The target is a fibroblast growth factor family protein from Giardia, and the binder is a nanobody.

Target sequence: MIELANRALIRLRSCNTGKYLRIMRTGEVNATGGKGPDAVFIVHRIDANHIKLNSAESTKYWLRVDPNGEIHTDGNSGQASRFVVKHDSRFNISLSPVECLDWHLGATRTGVVPPCTNVTSGRDGRFIVERVESWPTNY
Starting nanobody: QVQLVESGGGLVQPRGSLRLSCAASGFTFYILEMSWYRQAPGKEREMVSTISLLGANINYSDSVKGRFTISRDNAKNTVYLHMNSLKPEDTAVYYCNAKYDGLNPWGQGTQVTVSS

The predicted pose of the binder on its target:
Amino acid sequence: MIELANRALIRLRSCNTGKYLRIMRTGEVNATGGKGPDAVFIVHRIDANHIKLNSAESTKYWLRVDPNGEIHTDGNSGQASRFVVKHDSRFNISLSPVECLDWHLGATRTGVVPPCTNVTSGRDGRFIVERVESWPTNY
Amino acid sequence: QVQLVESGGGLVQPRGSLRLSCAASGFTFYILEMSWYRQAPGKEREMVSTISLLGANINYSDSVKGRFTISRDNAKNTVYLHMNSLKPEDTAVYYCNAKYDGLNPWGQGTQVTVSS
């Protein structure tokens, strides 16, 4: 999908909070963000359905899902941080770790990112993909 | 062919100021973190300052905090280092570095000399 092309800069707006998924400078992950820089991800496409998500502003941070479904930011450019993308519509997606398709990256109504085991394919497991312009010019 | 070219170095008196520029060319997509490093004679190259793609993450070495300011202009693919209150200890070759496409290209450097 063009919205999730390799190296695309995106934001992910939680369908549950209306706010943005972000990785803060501390490494904390939540879905309470505005359209700030810490909500911008770089898409790293592995194949047609698999991606990795890297913080554009703290490039050492990659989303990773551990064996218990917990979200971490200590992923790297390696294989451990892969998500399967499923589209409900052009911009409405869910993200599952490649090794467990019943799990979902998601957000509670208060903006907590719970273990992927605790997220459904409903509103709590859905995001609206928003492209960031290819080259922001203001700092 | 990716290139980083530093400019703005020179000879300056103590407590003086300089503005360094690093112009990037030959890049086909965005450059992530951009950085300034410096190397004095006989010493190891050291980090001076870093700036993230969107400018929200800026770091300075302790030796330059409060005196140097990093900024970037993504429309021009250029990073700047405003150096104020210069000291003889700031004398070094200043290098630009970029995080691009899994690589970390370097510029050739610009000499800054602060007279004692």
């Amino acid at each position: 999908m063009i919205e999730l092309a390799n190296r695309a800069l995106i934001r992910l707006r939680s369908c549950n909070t209306g706010k943005y998924l972000r990785i803060m400078r501390t490494g904390e992950v939540n879905a309470t963000g505005g359209k700030g820089p810490d909500a911008v991800f770089i898409v790293h496409r592995i194949d047609a359905n698999h991606i990795k998500l890297n913080s554009a502003e703290s490039t050492k941070y990659w989303l990773r899902v551990d064996p218990n479904g917990e979200i971490h930011t200590d992923g790297n450019s390696g294989q451990a941080s892969r998500f399967v993308v499923k589209h409900d519509s052009r911009f409405n997606i869910s993200l599952s770790p490649v090794e467990c398709l019943d799990w979902h990256l998601g957000a509670t109504r208060t903006g907590v990112v719970p273990p992927c085991t605790n997220v459904t394919s409903g509103r709590d497991g859905r995001f609206i993909v928003e492209r960031v312009e290819s080259w922001p010019t203001n700092y | 062919q990716v290139q980083l070219v530093e400019s703005g170095g020179g000879l300056v008196q103590p407590r003086g100021s300089l503005r360094l520029s690093c112009a990037a060319s030959g890049f086909t997509f965005y450059i992530l973190e951009m950085s300034w490093y410096r190397q004095a004679p006989g010493k190891e190259r050291e980090m001076v300052s870093t700036i993230s793609l969107l400018g929200a993450n800026i770091n300075y070495s302790d030796s330059v905090k409060g005196r140097f300011t990093i900024s970037r202009d993504n429309a021009k693919n250029t990073v700047y280092l405003h150096m104020n209150s210069l000291k003889p200890e700031d004398t070094a070759v200043y290098y630009c570095n970029a995080k691009y496409d899994g690589l970390n290209p370097w510029g050739q450097g610009t000499q800054v000399t602060v007279s004692s």

Every effect reported here comes from how a structure prediction model scored the interface, and the structures are modelled too, so nothing was measured. Residues are numbered sequentially along each chain.

The first candidate carried three substitutions in the starting design: F29L and I31S in CDR1, and A56T in CDR2. The binder's Phe29 lay against the target's Arg7, and Ile31 had no steady contact. Ala56 rested on the target's Pro37 and Glu57, and its backbone hydrogen-bonded to Glu57. The candidate ranked worse, so the starting design remained the current lead. The model settled on no reliable placement for it, so contacts cannot explain the loss or say which substitution mattered.

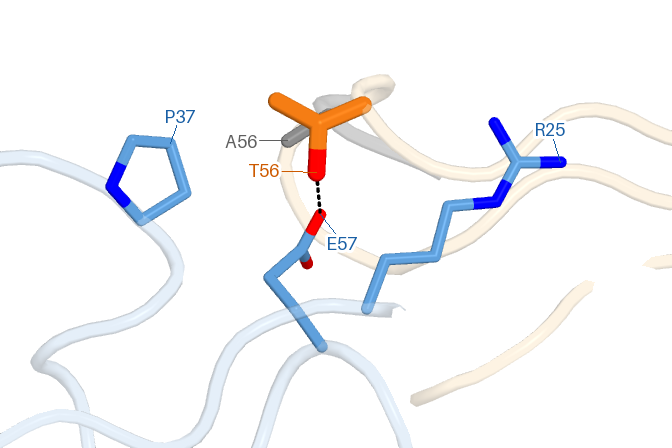
Close-up of A56T, with the old side chain in gray, the new one in orange and the target's Arg25, Pro37 and Glu57 in blue. The close-ups each come from a single predicted structure, whose polar contacts are dashed; the text counts only contacts that most of the models share.

The second candidate combined Y30S in CDR1, L54F in CDR2 and K99L in CDR3. Tyr30 touched the target's Arg7 and Leu9, and its side chain hydrogen-bonded to the backbone of Arg7. Leu54 sat among the target's Pro37, Val40, Glu57 and Tyr139, with a backbone hydrogen bond to Glu57. Lys99 hydrogen-bonded to the target's Thr59. This candidate was predicted to bind better and became the current lead. Phe54 kept all of Leu54's contacts and added the target's Trp135. Ser30 kept only Leu9, while Leu99 lay against Thr59 without the hydrogen bond. A larger, aromatic side chain probably suits the ring-rich surroundings of position 54, though the three changes were not separated.

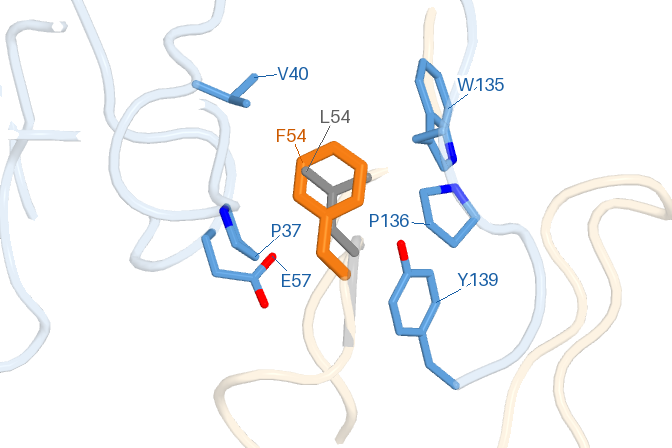
Close-up of L54F, with the target's Pro37, Val40, Glu57, Trp135, Pro136 and Tyr139.

Next came I51R, L53W and F54L, all in CDR2. Ile51 rested on the target's Tyr139, Leu53 made a backbone hydrogen bond to Glu57, and Phe54 held the contacts just described. The prediction was a large loss, and the current lead stayed. No dependable placement emerged. One plausible burden is the charged Arg51 replacing a greasy residue beside Tyr139, but any of the three could be responsible.

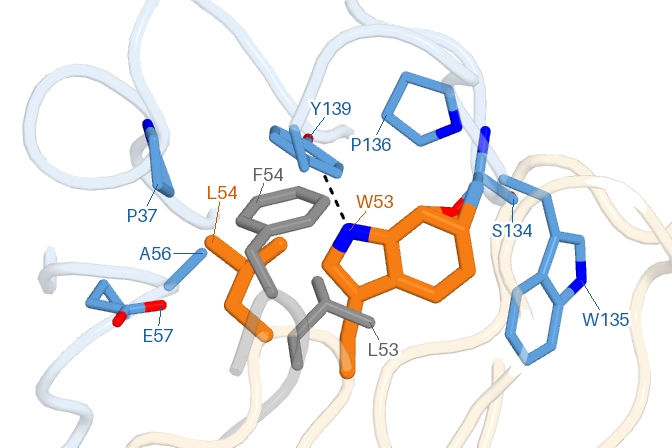
Close-up of F54L and L53W, with the target's Pro37, Ala56, Glu57, Ser134, Trp135, Pro136 and Tyr139.

Another CDR2 pair followed: S52P and A56L. The side chain of Ser52 hydrogen-bonded to the target's Glu57 and lay against it. Ala56 also touched Glu57 and hydrogen-bonded to it through its backbone. The candidate came out far behind in the prediction and was dropped. Leu56 actually gained contact with the target's Pro37 and Asp38 and kept its hydrogen bond. Elsewhere, the binder's Leu53 reached Trp135 and Asn59 hydrogen-bonded to Arg25, while Ser30 lost Leu9. Pro52 still touched Glu57, but its side chain cannot hydrogen-bond, which may account for part of the loss.

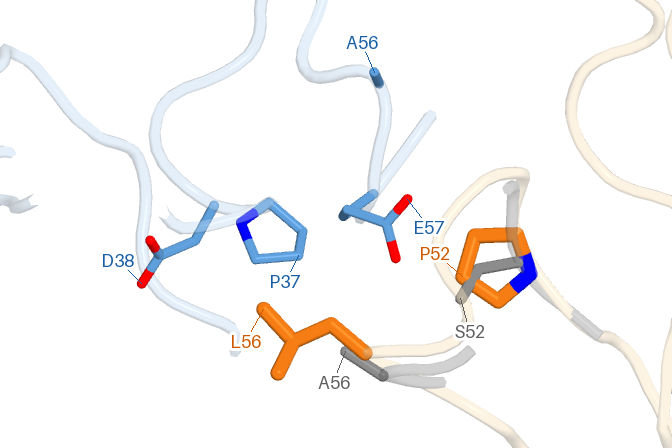
Close-up of A56L and S52P, with the target's Pro37, Asp38, Ala56 and Glu57.

In CDR3, L99D and L103E were tried together. Leu99 lay against the target's Thr59, whereas Leu103 had no steady contact. The pair was expected to be a far weaker binder, and the current lead was unchanged. Asp99 only grazed Thr59, and Glu103 still touched nothing steadily. Replacing a greasy side chain with a shorter, charged one likely cost the packing at position 99, though L103E may have contributed.

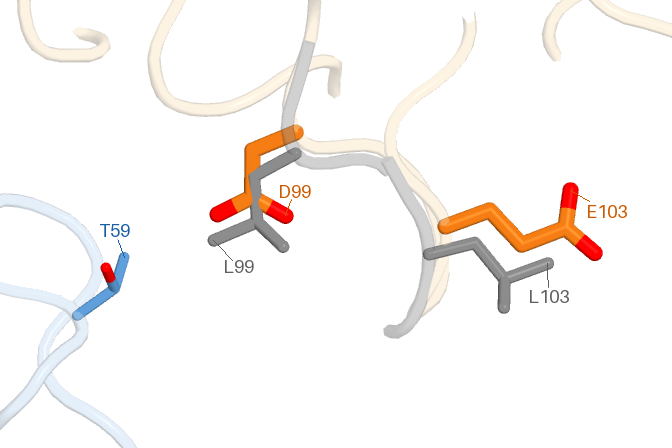
Close-up of L99D, with L103E also substituted and the target's Thr59 drawn.

The next candidate held three CDR2 substitutions: S52T, F54Q and A56K. They replaced the Ser52 hydrogen bond to the target's Glu57, the broad contacts of Phe54, and the small Ala56 beside Glu57. It ranked far worse, leaving the lead in place. The model gave no trustworthy placement. Gln54 has no aromatic ring to offer the target's Trp135 and Tyr139, a likely handicap, but its share cannot be isolated.

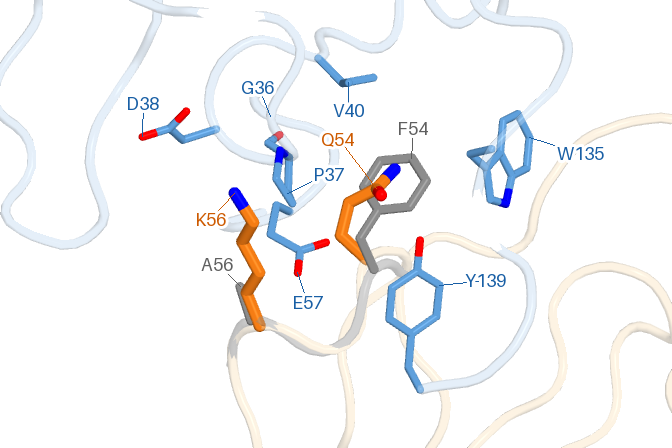
Close-up of F54Q and A56K, with the variant laid onto the earlier design's pose and the target's Gly36, Pro37, Asp38, Val40, Glu57, Trp135 and Tyr139.

F29W in CDR1 was then paired with L99F in CDR3. Phe29 touched the target's Arg7, and Leu99 touched Thr59. The prediction showed essentially no change, so the substitutions were not carried forward. Trp29 and Phe99 kept those same partners. The binder's Leu32 gained the target's Ala56, while Leu53 lost its backbone hydrogen bond to Glu57. Both exchanges kept a large, greasy side chain in place, which probably explains the even result.

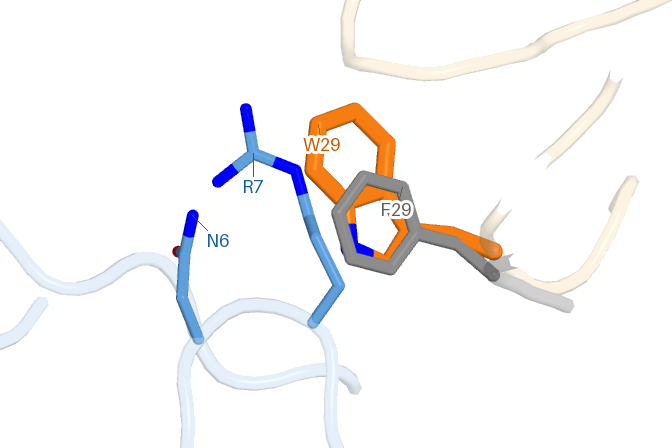
Close-up of F29W, with the target's Asn6 and Arg7.

Two aspartates were introduced next, by S30D in CDR1 and L99D in CDR3. Ser30 sat against the target's Leu9, and Leu99 against Thr59. The candidate was predicted to bind far worse and was set aside. Asp30 made only faint contact with Leu9 and Trp135, and Asp99 did no better with Thr59. The backbone hydrogen bonds from the binder's Leu53 and Gly55 to Glu57 also disappeared. A charge facing greasy Leu9 is a probable mismatch, but L99D was present here as well.

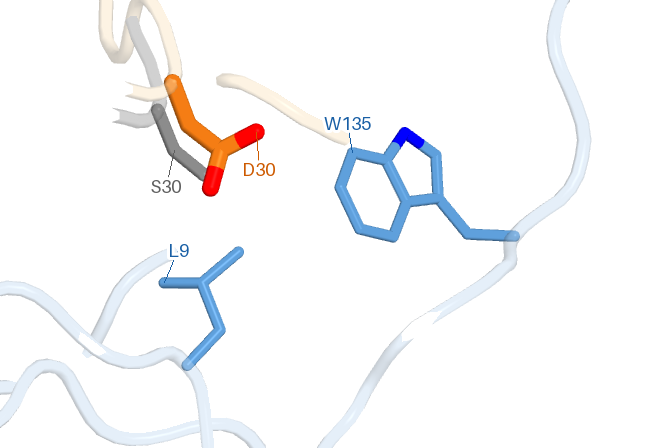
Close-up of S30D, with the target's Leu9 and Trp135.

The following candidate joined S30Y and I31V in CDR1 to N57T in CDR2. Ser30 touched the target's Leu9, and Ile31 nothing steadily. Asn57 lay on the target's Arg25, and its side chain hydrogen-bonded to Ser58 and to the backbone of Glu57. A large predicted loss resulted, and the current lead held. Tyr30 recovered the starting design's contacts with Arg7 and Leu9, including the hydrogen bond, and Val31 remained without a partner. Thr57, however, merely brushed Arg25 and Glu57. Binder residues Gly55 and Ala56 also lost contacts with Glu57, though Ala56 gained a backbone hydrogen bond to Arg25. Threonine lacks asparagine's amide group, so the lost hydrogen bonds are a likely cause.

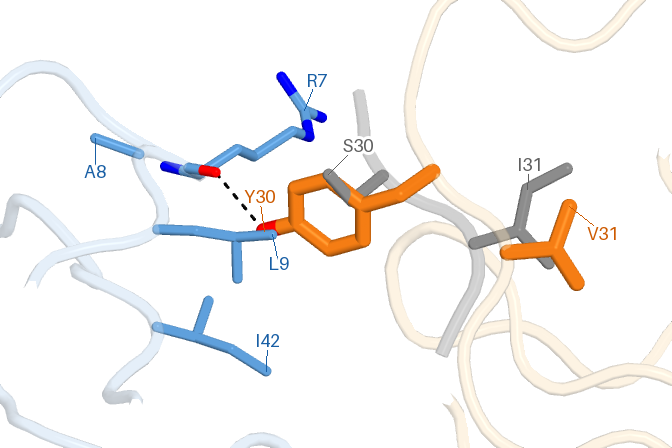
Close-up of S30Y and I31V, with the target's Arg7, Ala8, Leu9 and Ile42.

S30Y was tried again, now with L32F in CDR1 and A56S in CDR2. Leu32 nestled against the target's Ile42 and Thr59, Ser30 against Leu9, and Ala56 against Glu57. This candidate ranked far worse, and nothing was kept. With no reliable placement, the contacts offer no explanation, and the three substitutions cannot be told apart.

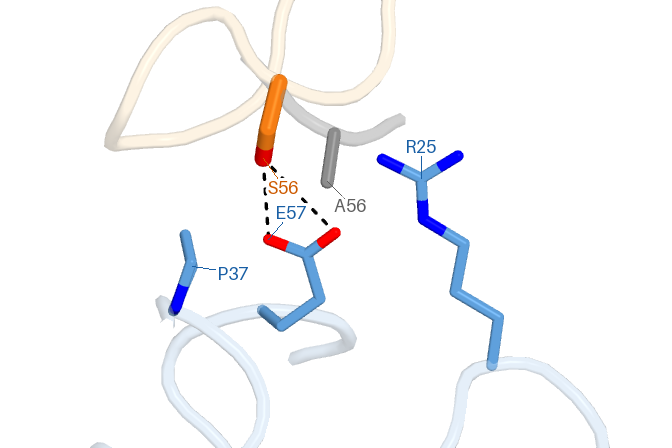
Close-up of A56S, with the target's Arg25, Pro37 and Glu57.

S52Q in CDR2 was next combined with G102S in CDR3. Ser52 hydrogen-bonded to the target's Glu57, and Gly102 just grazed Arg7. The pair was expected to be a much weaker binder, so the lead stood. Again the model found no confident placement. Glutamine is considerably larger than serine and may not fit the same space, although G102S clouds the matter.

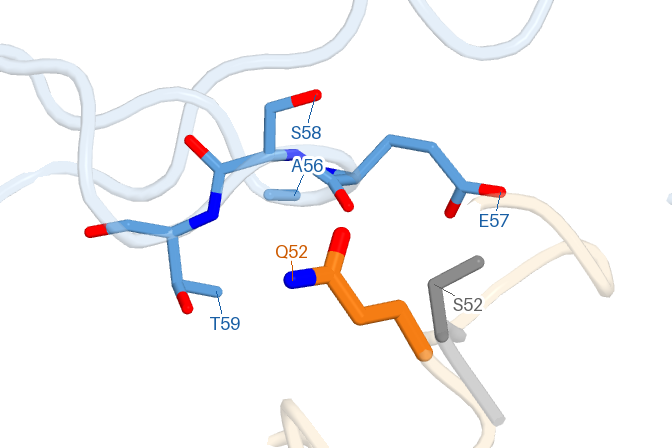
Close-up of S52Q, with the variant laid onto the earlier design's pose and the target's Ala56, Glu57, Ser58 and Thr59.

S30V in CDR1 and A56W in CDR2 were then introduced together. Ser30 touched the target's Leu9, while Ala56 touched Glu57 and hydrogen-bonded to it through its backbone. The candidate came out ahead in the prediction and became the current lead. Trp56 spread over the target's Pro37, Asp38 and Glu57 and kept the backbone hydrogen bond. Val30 stayed on Leu9, and the binder's Leu32 gained the target's Ala56. The broad aromatic surface of Trp56 probably helps to cover Pro37, but the share due to S30V is unknown.

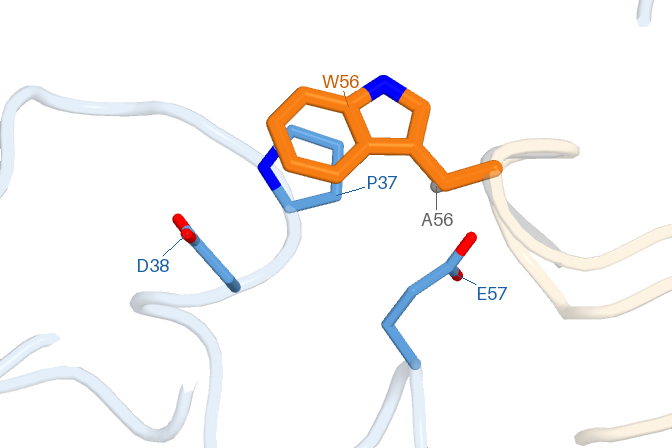
Close-up of A56W, with the target's Pro37, Asp38 and Glu57.

The next candidate contained I51L and F54L in CDR2 and G102A in CDR3. Ile51 rested on the target's Tyr139, Phe54 on Pro37, Val40, Glu57, Trp135 and Tyr139, and Gly102 had slight contact with Arg7. It was predicted to bind far worse, and the lead was retained. No firm placement was obtained. Losing the ring at position 54 is a reasonable suspect, since F54L had also appeared in an earlier candidate that fell far behind, each time in company.

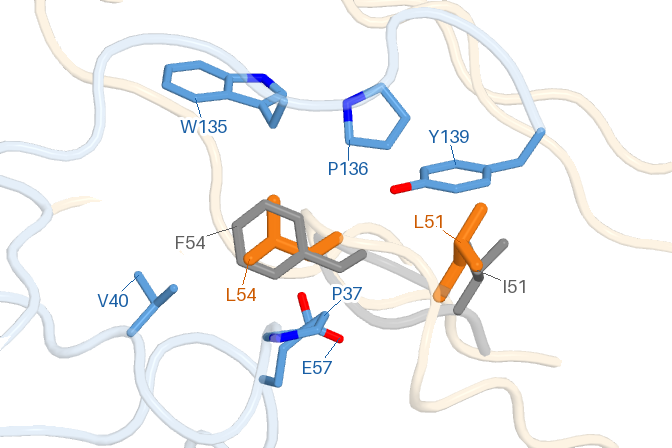
Close-up of F54L and I51L, with the target's Pro37, Val40, Glu57, Trp135, Pro136 and Tyr139.

W56F and N57I in CDR2 were joined by D101G in CDR3. Trp56 covered the target's Pro37, Asp38 and Glu57. Asn57 hydrogen-bonded to Arg25, Ser58 and the backbone of Glu57, and Asp101 formed a salt bridge with Arg7. The result was a large predicted loss, with no change of lead. Phe56 kept Pro37 and its backbone hydrogen bond to Glu57 but no longer reached Asp38. Ile57 touched Arg25, Glu57 and Ser58 without hydrogen bonds, and Gly101 only skimmed Arg7. The binder's Val30 and Asn74 gained Trp135. The loss of polar and charged partners probably outweighed those gains.

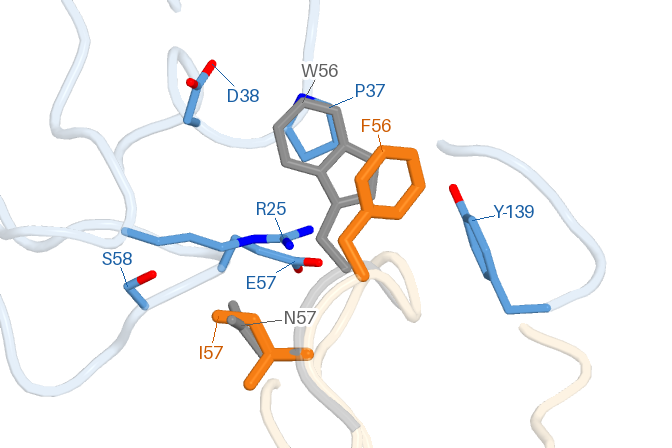
Close-up of W56F and N57I, with the target's Arg25, Pro37, Asp38, Glu57, Ser58 and Tyr139.

F29L and L32A in CDR1 then accompanied F54W in CDR2. Phe29 touched the target's Arg7, Leu32 touched Ile42, Ala56 and Thr59, and Phe54 held its usual partners. The candidate ranked far worse and was discarded. Leu29 kept Arg7, and Trp54 exchanged Tyr139 for Pro136 while keeping its other contacts. The binder's Val30 and Leu53 reached Trp135, and Glu33 hydrogen-bonded to Thr59. Ala32, though, scarcely met its old partners. It is probably too small to fill leucine's space, but the other substitutions may also have hurt.

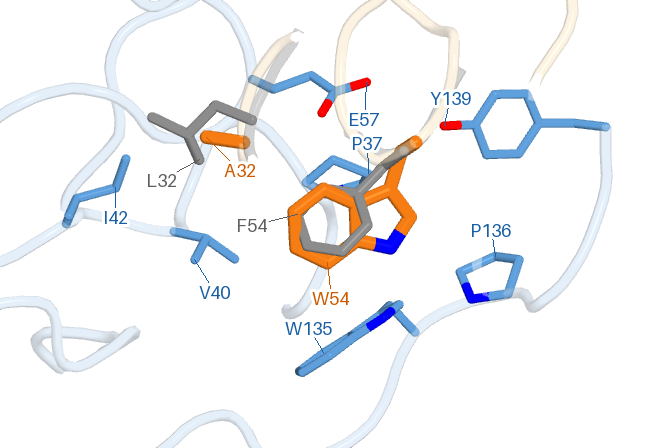
Close-up of F54W and L32A, with the target's Pro37, Val40, Ile42, Glu57, Trp135, Pro136 and Tyr139.

Three neighbouring CDR2 positions changed next, through S52R, G55V and W56D. Ser52 hydrogen-bonded to the target's Glu57, Gly55 did so through its backbone, and Trp56 covered Pro37, Asp38 and Glu57. The candidate was expected to be a far weaker binder, and the current lead remained. Its placement was unresolved. Asp56 would bring negative charge towards the target's Asp38 and Glu57, a likely source of repulsion, though not one that can be separated from the other changes.

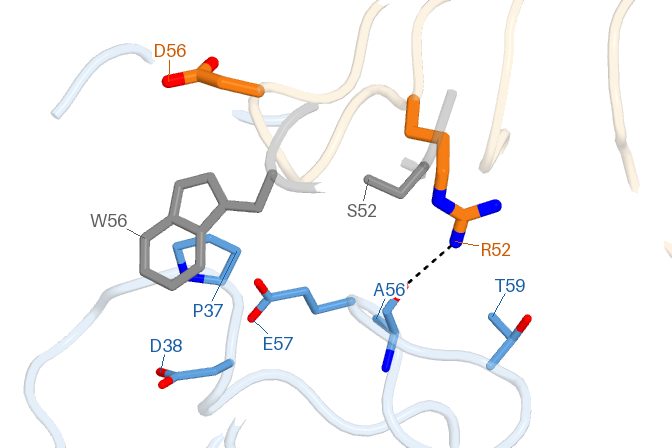
Close-up of W56D and S52R, with the target's Pro37, Asp38, Ala56, Glu57 and Thr59.

I51L and N57Q, both in CDR2, formed the next pair. Ile51 rested on the target's Tyr139, and Asn57 held its hydrogen bonds to Arg25, Ser58 and the backbone of Glu57. The pair ranked worse, though not by a large margin, and was not adopted. Leu51 only skimmed Tyr139. Gln57 stayed on Arg25 and kept the Ser58 hydrogen bond but lost the other two, while the binder's Val30 gained Trp135. Glutamine has the same amide group on a longer chain, which may explain why only part of the network survived.

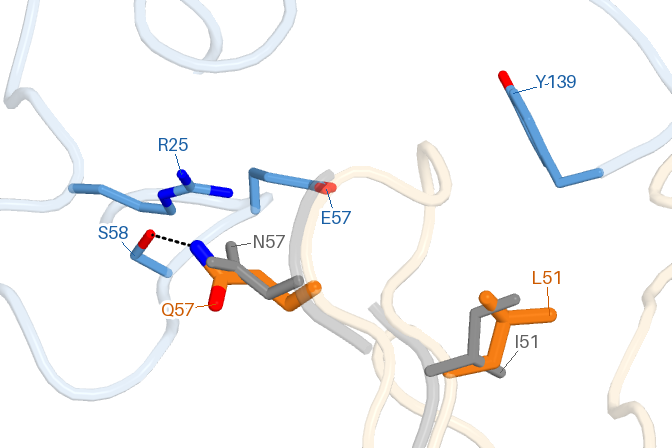
Close-up of N57Q and I51L, with the target's Arg25, Glu57, Ser58 and Tyr139.

G55T and N57G in CDR2 were combined with L99R in CDR3. Gly55 hydrogen-bonded to the target's Glu57 through its backbone, Asn57 held its polar network, and Leu99 lay on Thr59. The prediction put this candidate far behind, and the lead was unchanged. No convincing placement was found. Gly57 has no side chain with which to replace asparagine's hydrogen bonds, a probable weakness, but the other two substitutions remain possible causes.

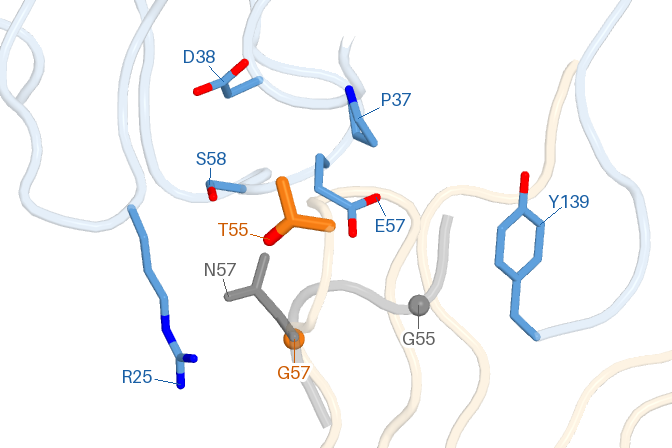
Close-up of N57G and G55T, with the variant laid onto the earlier design's pose and the target's Arg25, Pro37, Asp38, Glu57, Ser58 and Tyr139.

The overall best was therefore the candidate that introduced S30V and A56W. It differs from the starting design by Y30V, L54F, A56W and K99L and ranked far better than it, with moderate confidence in the modelled interface.

Final design: QVQLVESGGGLVQPRGSLRLSCAASGFTFVILEMSWYRQAPGKEREMVSTISLFGWNINYSDSVKGRFTISRDNAKNTVYLHMNSLKPEDTAVYYCNALYDGLNPWGQGTQVTVSS

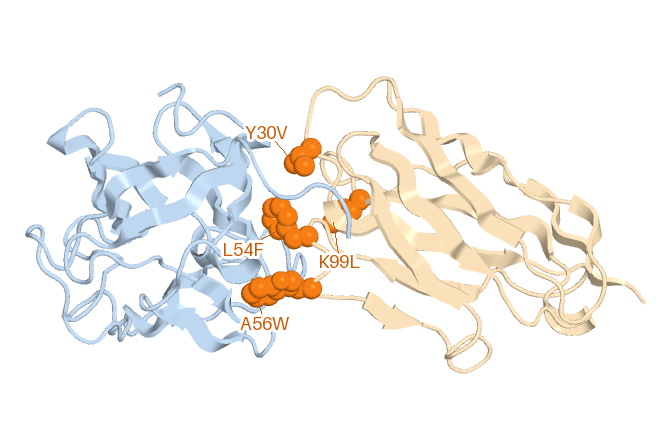
The whole final complex, with the target in pale blue, the binder in pale orange and the side chains that differ from the start as orange spheres.

For this target, the predictions favor a CDR2 that pairs broad aromatic side chains with precise polar ones. At position 54, phenylalanine suits the patch formed by the target's Pro37, Val40, Trp135 and Tyr139; leucine, glutamine and tryptophan all appeared in candidates that fell far behind. At position 56, tryptophan over Pro37 is favored, while small, polar, charged and other greasy replacements all came with losses. Ser52 and Asn57 are best left alone: every substitution there accompanied a loss, even when the new side chain could still hydrogen-bond. Gly55 and Ile51 also look worth keeping.

Around this centre, the predictions favor a large, greasy residue at position 29 beside the target's Arg7, leucine at 32, and a small, uncharged residue such as valine at 30 against Leu9. Position 99 favors a greasy side chain near Thr59, with leucine and phenylalanine about equal, and Asp101 is worth keeping for its salt bridge with Arg7. The things to avoid are charge at positions 30, 56 and 99, and loss of the polar groups at 52 and 57. Most of these substitutions were tried in combination, so the advice for any single position remains tentative.